Interviewer: What is the target, and where is its site?

Designer: It is a VapC family toxin from a cyanobacterial type II toxin-antitoxin system. The site is largely helical, with contributions from strands and loops.

Interviewer: The target sequence is: MVIHPTFTNDAEKAKLIEMTKDAIVVAPASIDWEVGNAFSAMLKRSRIDLQQAIEAIEVYQEIPLEIVEIDLKEAVRLAAKFNIYAYDAYILQCAIEHRLPLISLDKNLVEIAKREGIQVIEVEPS

The starting nanobody is: QVQLVESGGGLVQAGGSLRLSCAASGFTGFILTMTWYRQAPGKEREWVAAIASFNGKTHYADSVKGRFTISRDNAKNTVYLQMNSLKPEDTAVYYCNVLELVALPVFESYWGQGTQVTVSA

In silico complex, binder last:
């Protein structure tokens, strides 16, 4: 299983599908709350409007996600060890516990993942 | 780098038609929606029409329903706004917006520079 939260436009889908053809996007149970938090933050900063947010959520809900359990005590140990927020620790623990590669644009999280022996998947612009 | 380039604006008489284009390039993530906005002088920016990339569903503001059609050319990664039966109140700068899913839960919003549409009586 691969944590792969990213899709490209239709013209680039075939390339990414071939790279991840046996993969599904795996996420901790908190993913919907984090997505909701991201949209609320964008709304508060006027980066999007409500109509756009609702339409985007409809598209997000069509992404085939596998929700998995994580050991909360281990996630909190990671949060303490690396001084990171809970969601970042959940993502790390998800990757560790289920032996999955990680995709993230957070440079700090990527650095931590590499030190923990987690494979990081690079996303390249087309 | 992400680029959004609008084109197709101009001056047209009331009742006429224009087709706007927005070419998108340089995205590393998944394009969720492509949206047209407009802003008339002295007014707030107004949502006009949107198309969802995954399922192709379209949505329109009440003020443009039946007159405007949004569409997407998947091969060119380009969105269009066909504007028919134009009225002077459609005069505005029209902006293209793309909402990108970069990596869950990270989203980014990008704006083009806009294209002027002027509808004369």
């Amino acid at each position: 299983m691969v944590i792969h939260p990213t899709f490209t436009n239709d013209a680039e889908k075939a390339k990414l599908i071939e790279m991840t053809k046996d993969a599904i996007v795996v996420a901790p149970a908190s993913i919907d709350w984090e997505v909701g938090n991201a949209f609320s933050a964008m709304l508060k900063r006027s980066r999007i409007d409500l109509q756009q947010a609702i339409e985007a959520i409809e598209v997000y809900q069509e992404i085939p996600l596998e929700i998995v359990e994580i050991d909360l005590k281990e996630a909190v140990r990671l949060a303490a060890k690396f001084n990171i927020y809970a969601y970042d620790a959940y993502i790390l623990q998800c990757a560790i516990e289920h032996r999955l590669p990680l995709i993230s644009l957070d440079k700090n999280l990527v650095e931590i993942a590499k030190r923990e022996g987690i494979q990081v998947i690079e996303v390249e612009p087309s | 780098q992400v680029q959004l380039v609008e084109s197709g604006g101009g001056l047209v008489q009331a009742g006429g038609s224009l087709r706007l284009s927005c070419a998108a390039s340089g995205f590393t993530g998944f394009i969720l929606t492509m949206t047209w906005y407009r802003q008339a002088p002295g007014k707030e920016r107004e949502w006009v029409a949107a198309i969802a990339s995954f399922n192709g569903k379209t949505h329109y503001a009440d003020s443009v329903k039946g007159r405007f059609t949004i569409s997407r050319d998947n091969a060119k990664n380009t969105v269009y706004l066909q504007m028919n039966s134009l009225k002077p109140e459609d005069t505005a700068v029209y902006y293209c917006n793309v909402l990108e899913l970069v990596a869950l839960p990270v989203f980014e919003s990008y704006w083009g520079q806009g294209t002027q549409v002027t509808v004369s009586a």

How do they meet?

Designer: The nanobody's CDR3 loop covers a largely hydrophobic patch, while CDR1, CDR2 and the framework reach a helix rich in glutamine and glutamate. Every structure and binding effect here is computed, not measured. Numbering is sequential along each chain, not an antibody scheme.

Interviewer: What does the nanobody mutant F30L+A103V+S109V do to binding?

Designer: It greatly enhances predicted binding. Binder Ala103 only grazes the target, whereas Val103 nestles against target Met1, Ile103 and Leu105 in a shifted pose. Val109 trades serine's hydrogen bond to the target's Arg47 backbone for packing on Ile48, and Leu30 gives up target Phe7. Better hydrophobic filling plausibly helps, though no substitution is isolated. This becomes the running best.

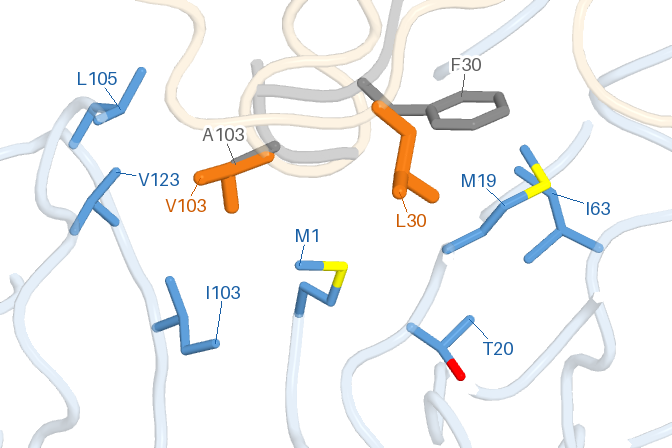
A103V and F30L near target Met1, Ile63, Ile103 and Leu105, with old side chains gray, new ones orange and target residues blue. Each close-up shows one of several predicted models, with close polar atoms joined by dashes; the text goes by what most predictions agree on, which may be fewer bonds.

Interviewer: Is binding better after T33M+L99Y+V102Y?

Designer: No, it is predicted to be far worse. Binder Met33 keeps threonine's partners, Tyr99 adds a hydrogen bond to target Gln52, and Tyr102 reaches the target's tail. However, framework Tyr37 loses target Asp49, so the added bulk may disturb the surrounding fit.

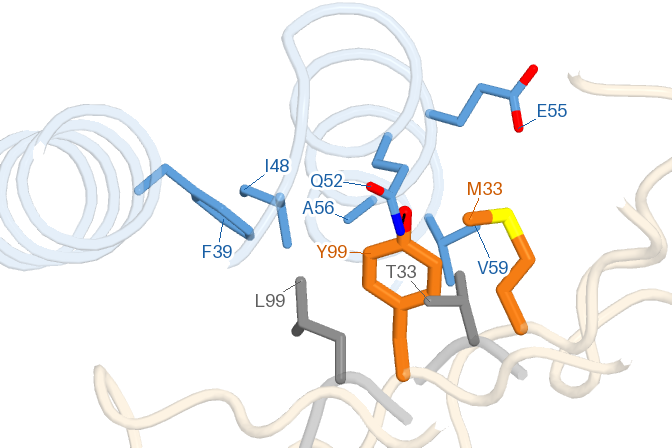
L99Y and T33M near target Ile48, Gln52, Glu55 and Ala56.

Interviewer: Is F54V+L99H+V103I worth synthesizing for tighter binding?

Designer: No, it is expected to bind far worse. The pose moves, and binder Ile103 lies against target Ile3, Phe7 and Leu16, away from valine's partners. Val54 exchanges target Leu16 and Glu62 for Val59, while His99 puts a polar ring against the target's nonpolar Phe39 and Ile48, possibly a poor match.

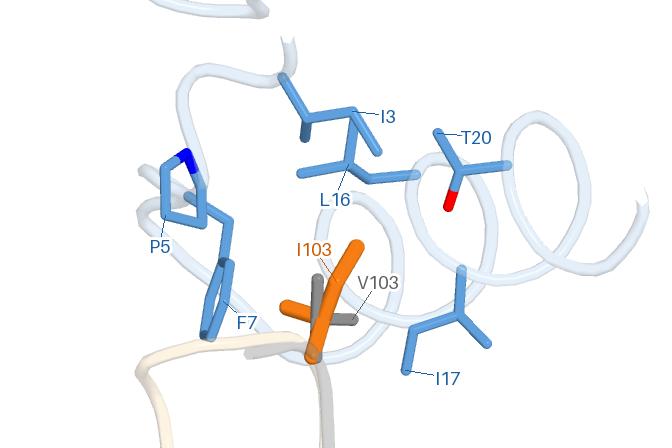
V103I near target Ile3, Phe7 and Leu16, with the old binder laid onto the new pose.

Interviewer: Does F54Q+N55K+V106Y make the binder stickier?

Designer: No, less sticky in the prediction. Binder Lys55 turns a hydrogen bond with target Glu62 into a salt bridge, and Gln54 hydrogen-bonds to target Lys13. But positions 54 and 106 let go of target Leu16 and Leu105, respectively. The polar gains may not repay that lost hydrophobic packing.

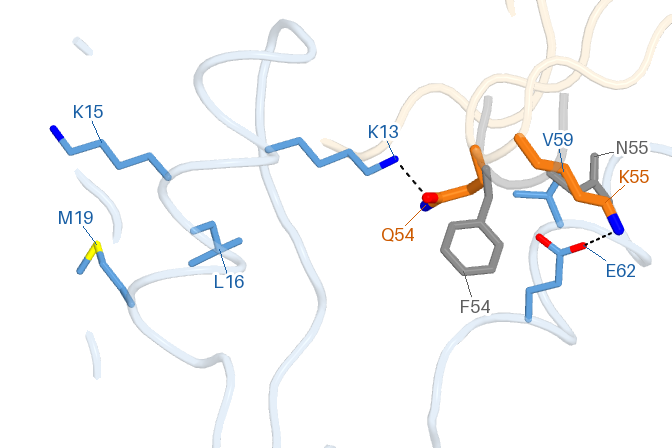
F54Q and N55K near target Lys13, Leu16, Val59 and Glu62.

Interviewer: What is the consequence of L30S+L32G+F54Y?

Designer: Greatly reduced predicted binding. Binder Ser30 finds no stable partner, and Gly32, lacking a side chain, only brushes target Val59. Tyr54 hydrogen-bonds to the target's Glu62 backbone but leaves Leu16. The pose shifts and some CDR3 packing disappears, suggesting the leucines help seat the binder.

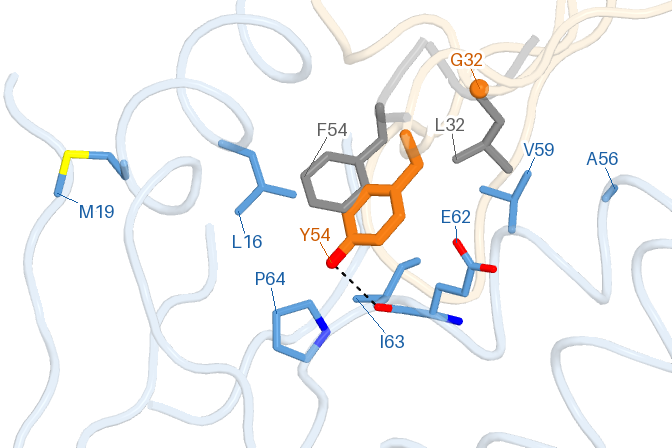
F54Y and L32G near target Leu16, Val59 and Glu62.

Interviewer: Does binding improve with G56Q+N97F+L104M?

Designer: No, the prediction is far worse. Binder Phe97 cannot make asparagine's hydrogen bond to target Gln52. In an altered pose, Met104 keeps target Ile31 and Tyr60 but exchanges Met1 and Leu65 for Pro5, so branched leucine may fit better. Binder position 56 has no lasting contact either way.

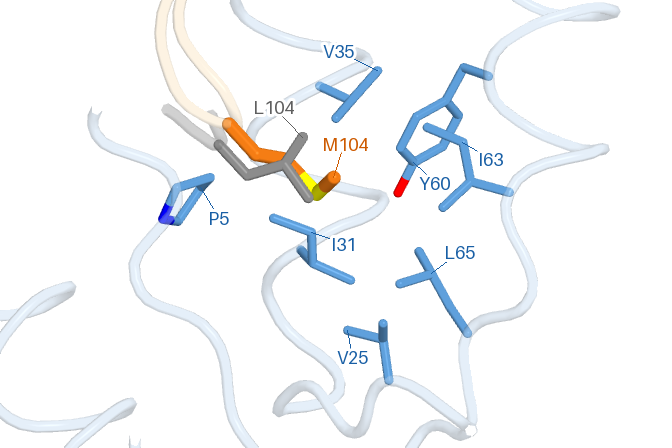
L104M near target Pro5, Ile31, Tyr60 and Leu65.

Interviewer: Would T28W+N97Y+V109W be worth making?

Designer: No, weaker binding is predicted. Binder Trp28 leaves the target's tail for Ile17, Tyr97 loses the hydrogen bond to target Gln52, and Trp109 moves from target Ile48 to Met42. The binder repositions and its Tyr37 loses target Asp49, perhaps because the large rings need more room.

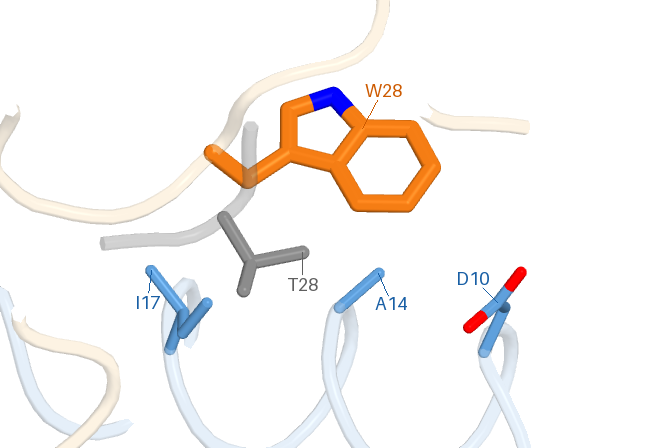
T28W near target Asp10, Ala14 and Ile17, with the old binder laid onto the new pose.

Interviewer: Is the G26S+L32Y+P105Y mutant stickier?

Designer: No, it is modelled as less sticky. Binder Ser26 loses a backbone hydrogen bond to target Ser126, and Tyr32 loses target Val59. Tyr105 keeps target Glu34 and Val35 but swaps Tyr87 for Pro5 and Ile31. The pose changes, possibly because proline no longer constrains CDR3.

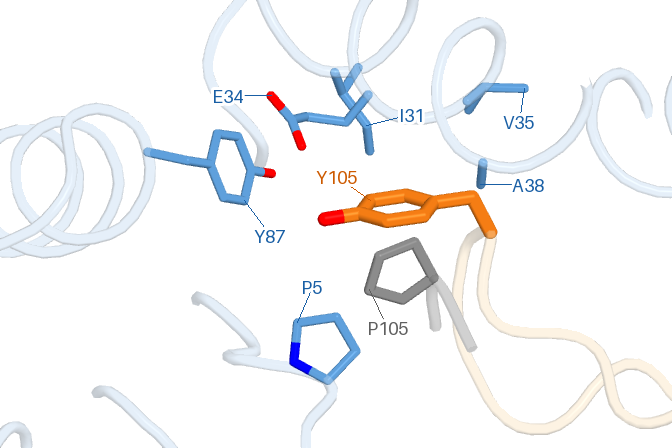
P105Y near target Ile31, Glu34, Val35 and Tyr87, with the old binder laid onto the new pose.

Interviewer: How would you summarise G26H+T28I+G29Y?

Designer: Enhanced predicted binding. Binder Tyr29 rests against target Met19, where glycine has no steady partner. Ile28 meets target Val123 instead of Glu124 and Pro125, and His26 still hydrogen-bonds through its backbone to target Ser126. CDR1 seems to benefit from covering more nonpolar surface. All three substitutions join the running best.

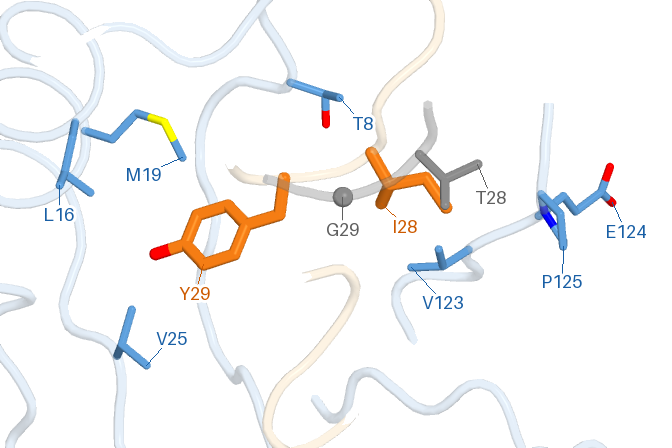
T28I and G29Y near target Met19, Val123, Glu124 and Pro125.

Interviewer: Is binding better after H59S+N97Q+F107E, or not?

Designer: Not better: it is computed to be far worse. Binder Phe107 spans target Val35, Ala38, Phe39 and Met42, whereas Glu107 keeps only Phe39 and Met42. Ser59 gains hydrogen bonds to target Gln51 and Glu55, and Gln97 bonds to the target's Arg47 backbone as well as Gln52. Placing a charge on a hydrophobic patch may outweigh those gains.

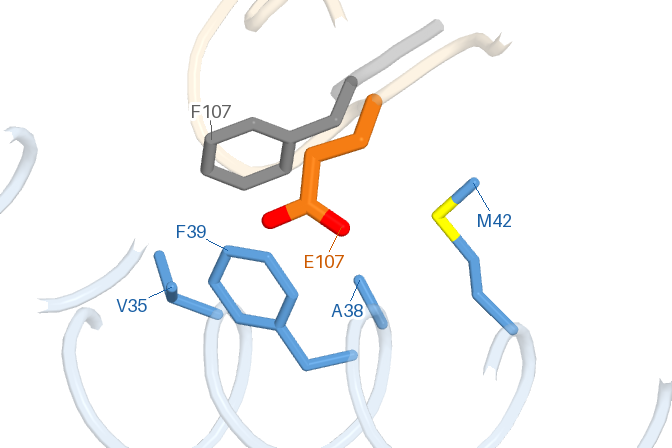
F107E near target Val35, Ala38, Phe39 and Met42.

Interviewer: Should I synthesize H26G+I28T+F54Y for tighter binding?

Designer: No, it is expected to bind worse. Binder Gly26 loses target Ser126, and Thr28 trades packing on target Val123 for a backbone hydrogen bond with Phe7. Tyr54 leaves target Leu16, Val59 and Ile63 for Glu62. Its hydroxyl may suit that nonpolar surface poorly, though the reversions could also be responsible.

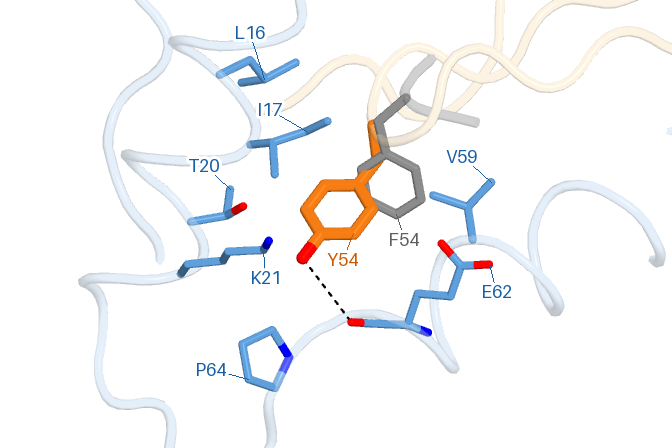
F54Y near target Leu16, Val59 and Glu62.

Interviewer: Does H26G+T33L+P105L make it stickier?

Designer: No, far less sticky by prediction. Binder Gly26 again loses target Ser126, while Leu33 adds target Gln52 to Glu55. Leu105, like tyrosine there, leaves target Tyr87 for Pro5 and Ile31. The pose shifts and packing is lost elsewhere, again suggesting that proline holds the loop's shape.

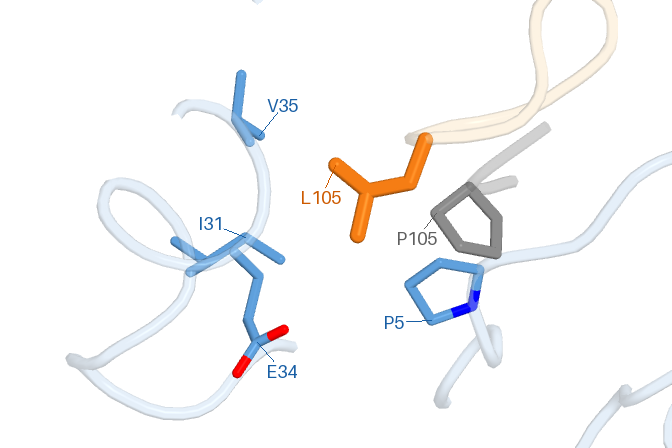
P105L near target Pro5, Ile31, Glu34 and Val35, with the old binder laid onto the new pose.

Interviewer: What happens to binding with L99Y+L104K+E108D?

Designer: It is predicted to fall sharply. This mutant cannot be placed reliably, so its contacts offer no explanation. In the running best, Leu99 touches target Gln52 and Ala56, Leu104 sits among target Met1, Tyr60 and Leu65, and Glu108 forms a salt bridge with target Arg47. Extra bulk, a buried charge and a shorter reach could each be costly.

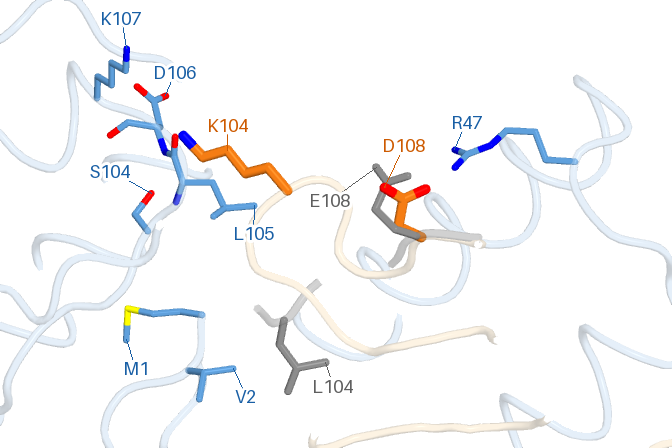
L104K and E108D near target Met1 and Arg47, with the mutant laid onto the earlier design's pose.

Interviewer: Is binding better with T33L+A50P+N97S?

Designer: Yes, it is predicted to be better. Binder Leu33 extends threonine's contact with target Glu55 to Gln52 and Ala56. Pro50 presses against target Glu55, which alanine only skims, and the smaller Ser97 preserves the hydrogen bond to target Gln52. This suggests a snugger fit along the helix, although T33L also appears in a losing mutant, so its company matters. The running best takes all three.

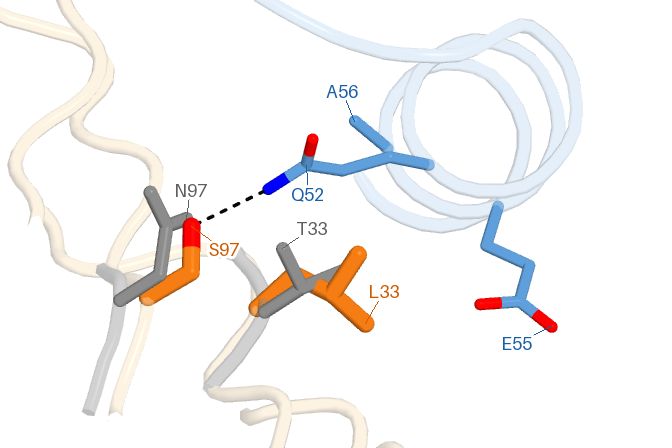
T33L and N97S near target Gln52, Glu55 and Ala56.

Interviewer: Is L33S+N55I+L101N worth synthesizing?

Designer: No, much weaker binding is expected. Binder Ser33 loses leucine's hold on target Gln52, Glu55 and Ala56, probably because it is too short. Ile55 touches target Glu62 but cannot make asparagine's hydrogen bond. Position 101 stays in faint contact with target Ile63.

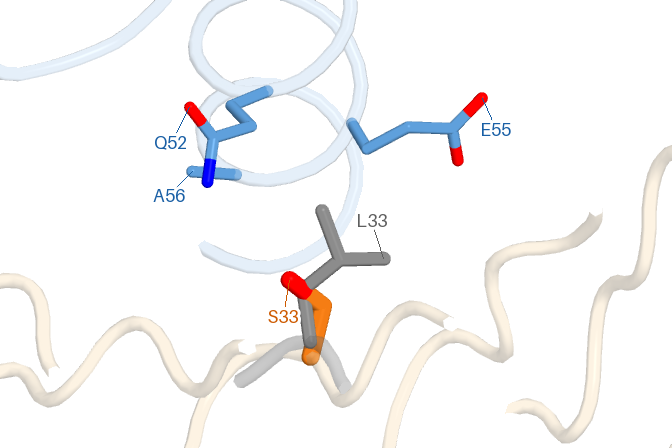
L33S near target Gln52, Glu55 and Ala56.

Interviewer: Does I28H+L33H+L101M give a stickier binder?

Designer: No, a far less sticky one, as modelled. Binder His28 keeps target Val123, His33 keeps leucine's partners and adds a hydrogen bond to the target's Gln52 backbone, and Met101 settles against target Ile63. These contacts don't explain the drop, though burying polar histidines may carry a cost.

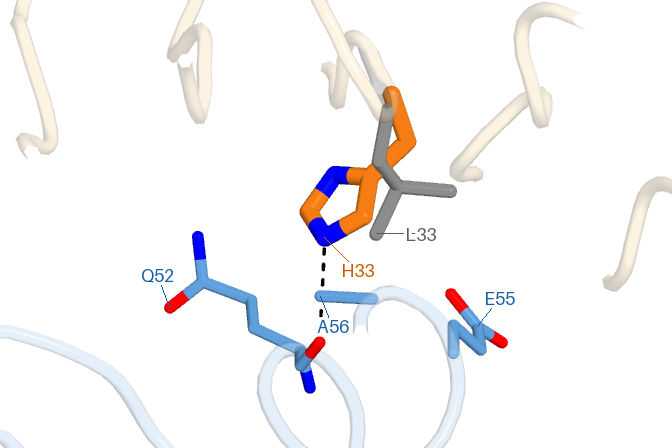
L33H near target Gln52, Glu55 and Ala56.

Interviewer: Which design is best overall?

Designer: The one carrying G26H+T28I+G29Y+F30L+T33L+A50P+N97S+A103V+S109V. Its interface is confidently modelled, and its predicted binding is far better than at the start. Its sequence is: QVQLVESGGGLVQAGGSLRLSCAASHFIYLILLMTWYRQAPGKEREWVAPIASFNGKTHYADSVKGRFTISRDNAKNTVYLQMNSLKPEDTAVYYCSVLELVVLPVFEVYWGQGTQVTVSA

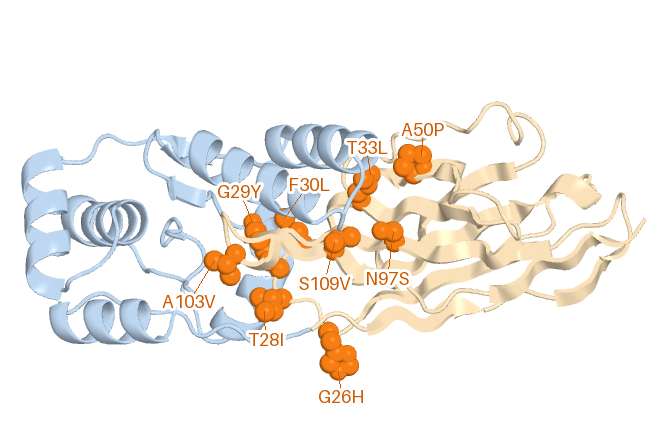
The final complex, with the target pale blue, the binder pale orange and side chains that differ from the start as orange spheres.

Interviewer: What does this target want from a binder?

Designer: The substitutions come in groups, so individual roles are inferred, but the predictions favor a hydrophobic CDR3. Binder Leu99 covers target Phe39 and Ala56, Val103 meets target Met1, Ile103 and Leu105, and Leu104 meets target Ile31 and Tyr60. Rigid Pro105 sits by target Tyr87, and aromatic Phe107 on target Val35 and Phe39.

Around that core, they favor nonpolar packing from binder Ile28, Leu32, Leu33, Pro50, Phe54 and Val109, plus the ring of Tyr29. They also favor hydrogen bonds from binder Tyr37 to target Asp49, from Asn55 to target Glu62, and from a small polar residue at 97 to target Gln52.

They disfavor binders with charge at 104 or 107, polar residues replacing Leu33 or Phe54, rings at 97 or 99, or bulky replacements for Pro105. Extra hydrogen bonds do not appear to compensate for lost hydrophobic fit.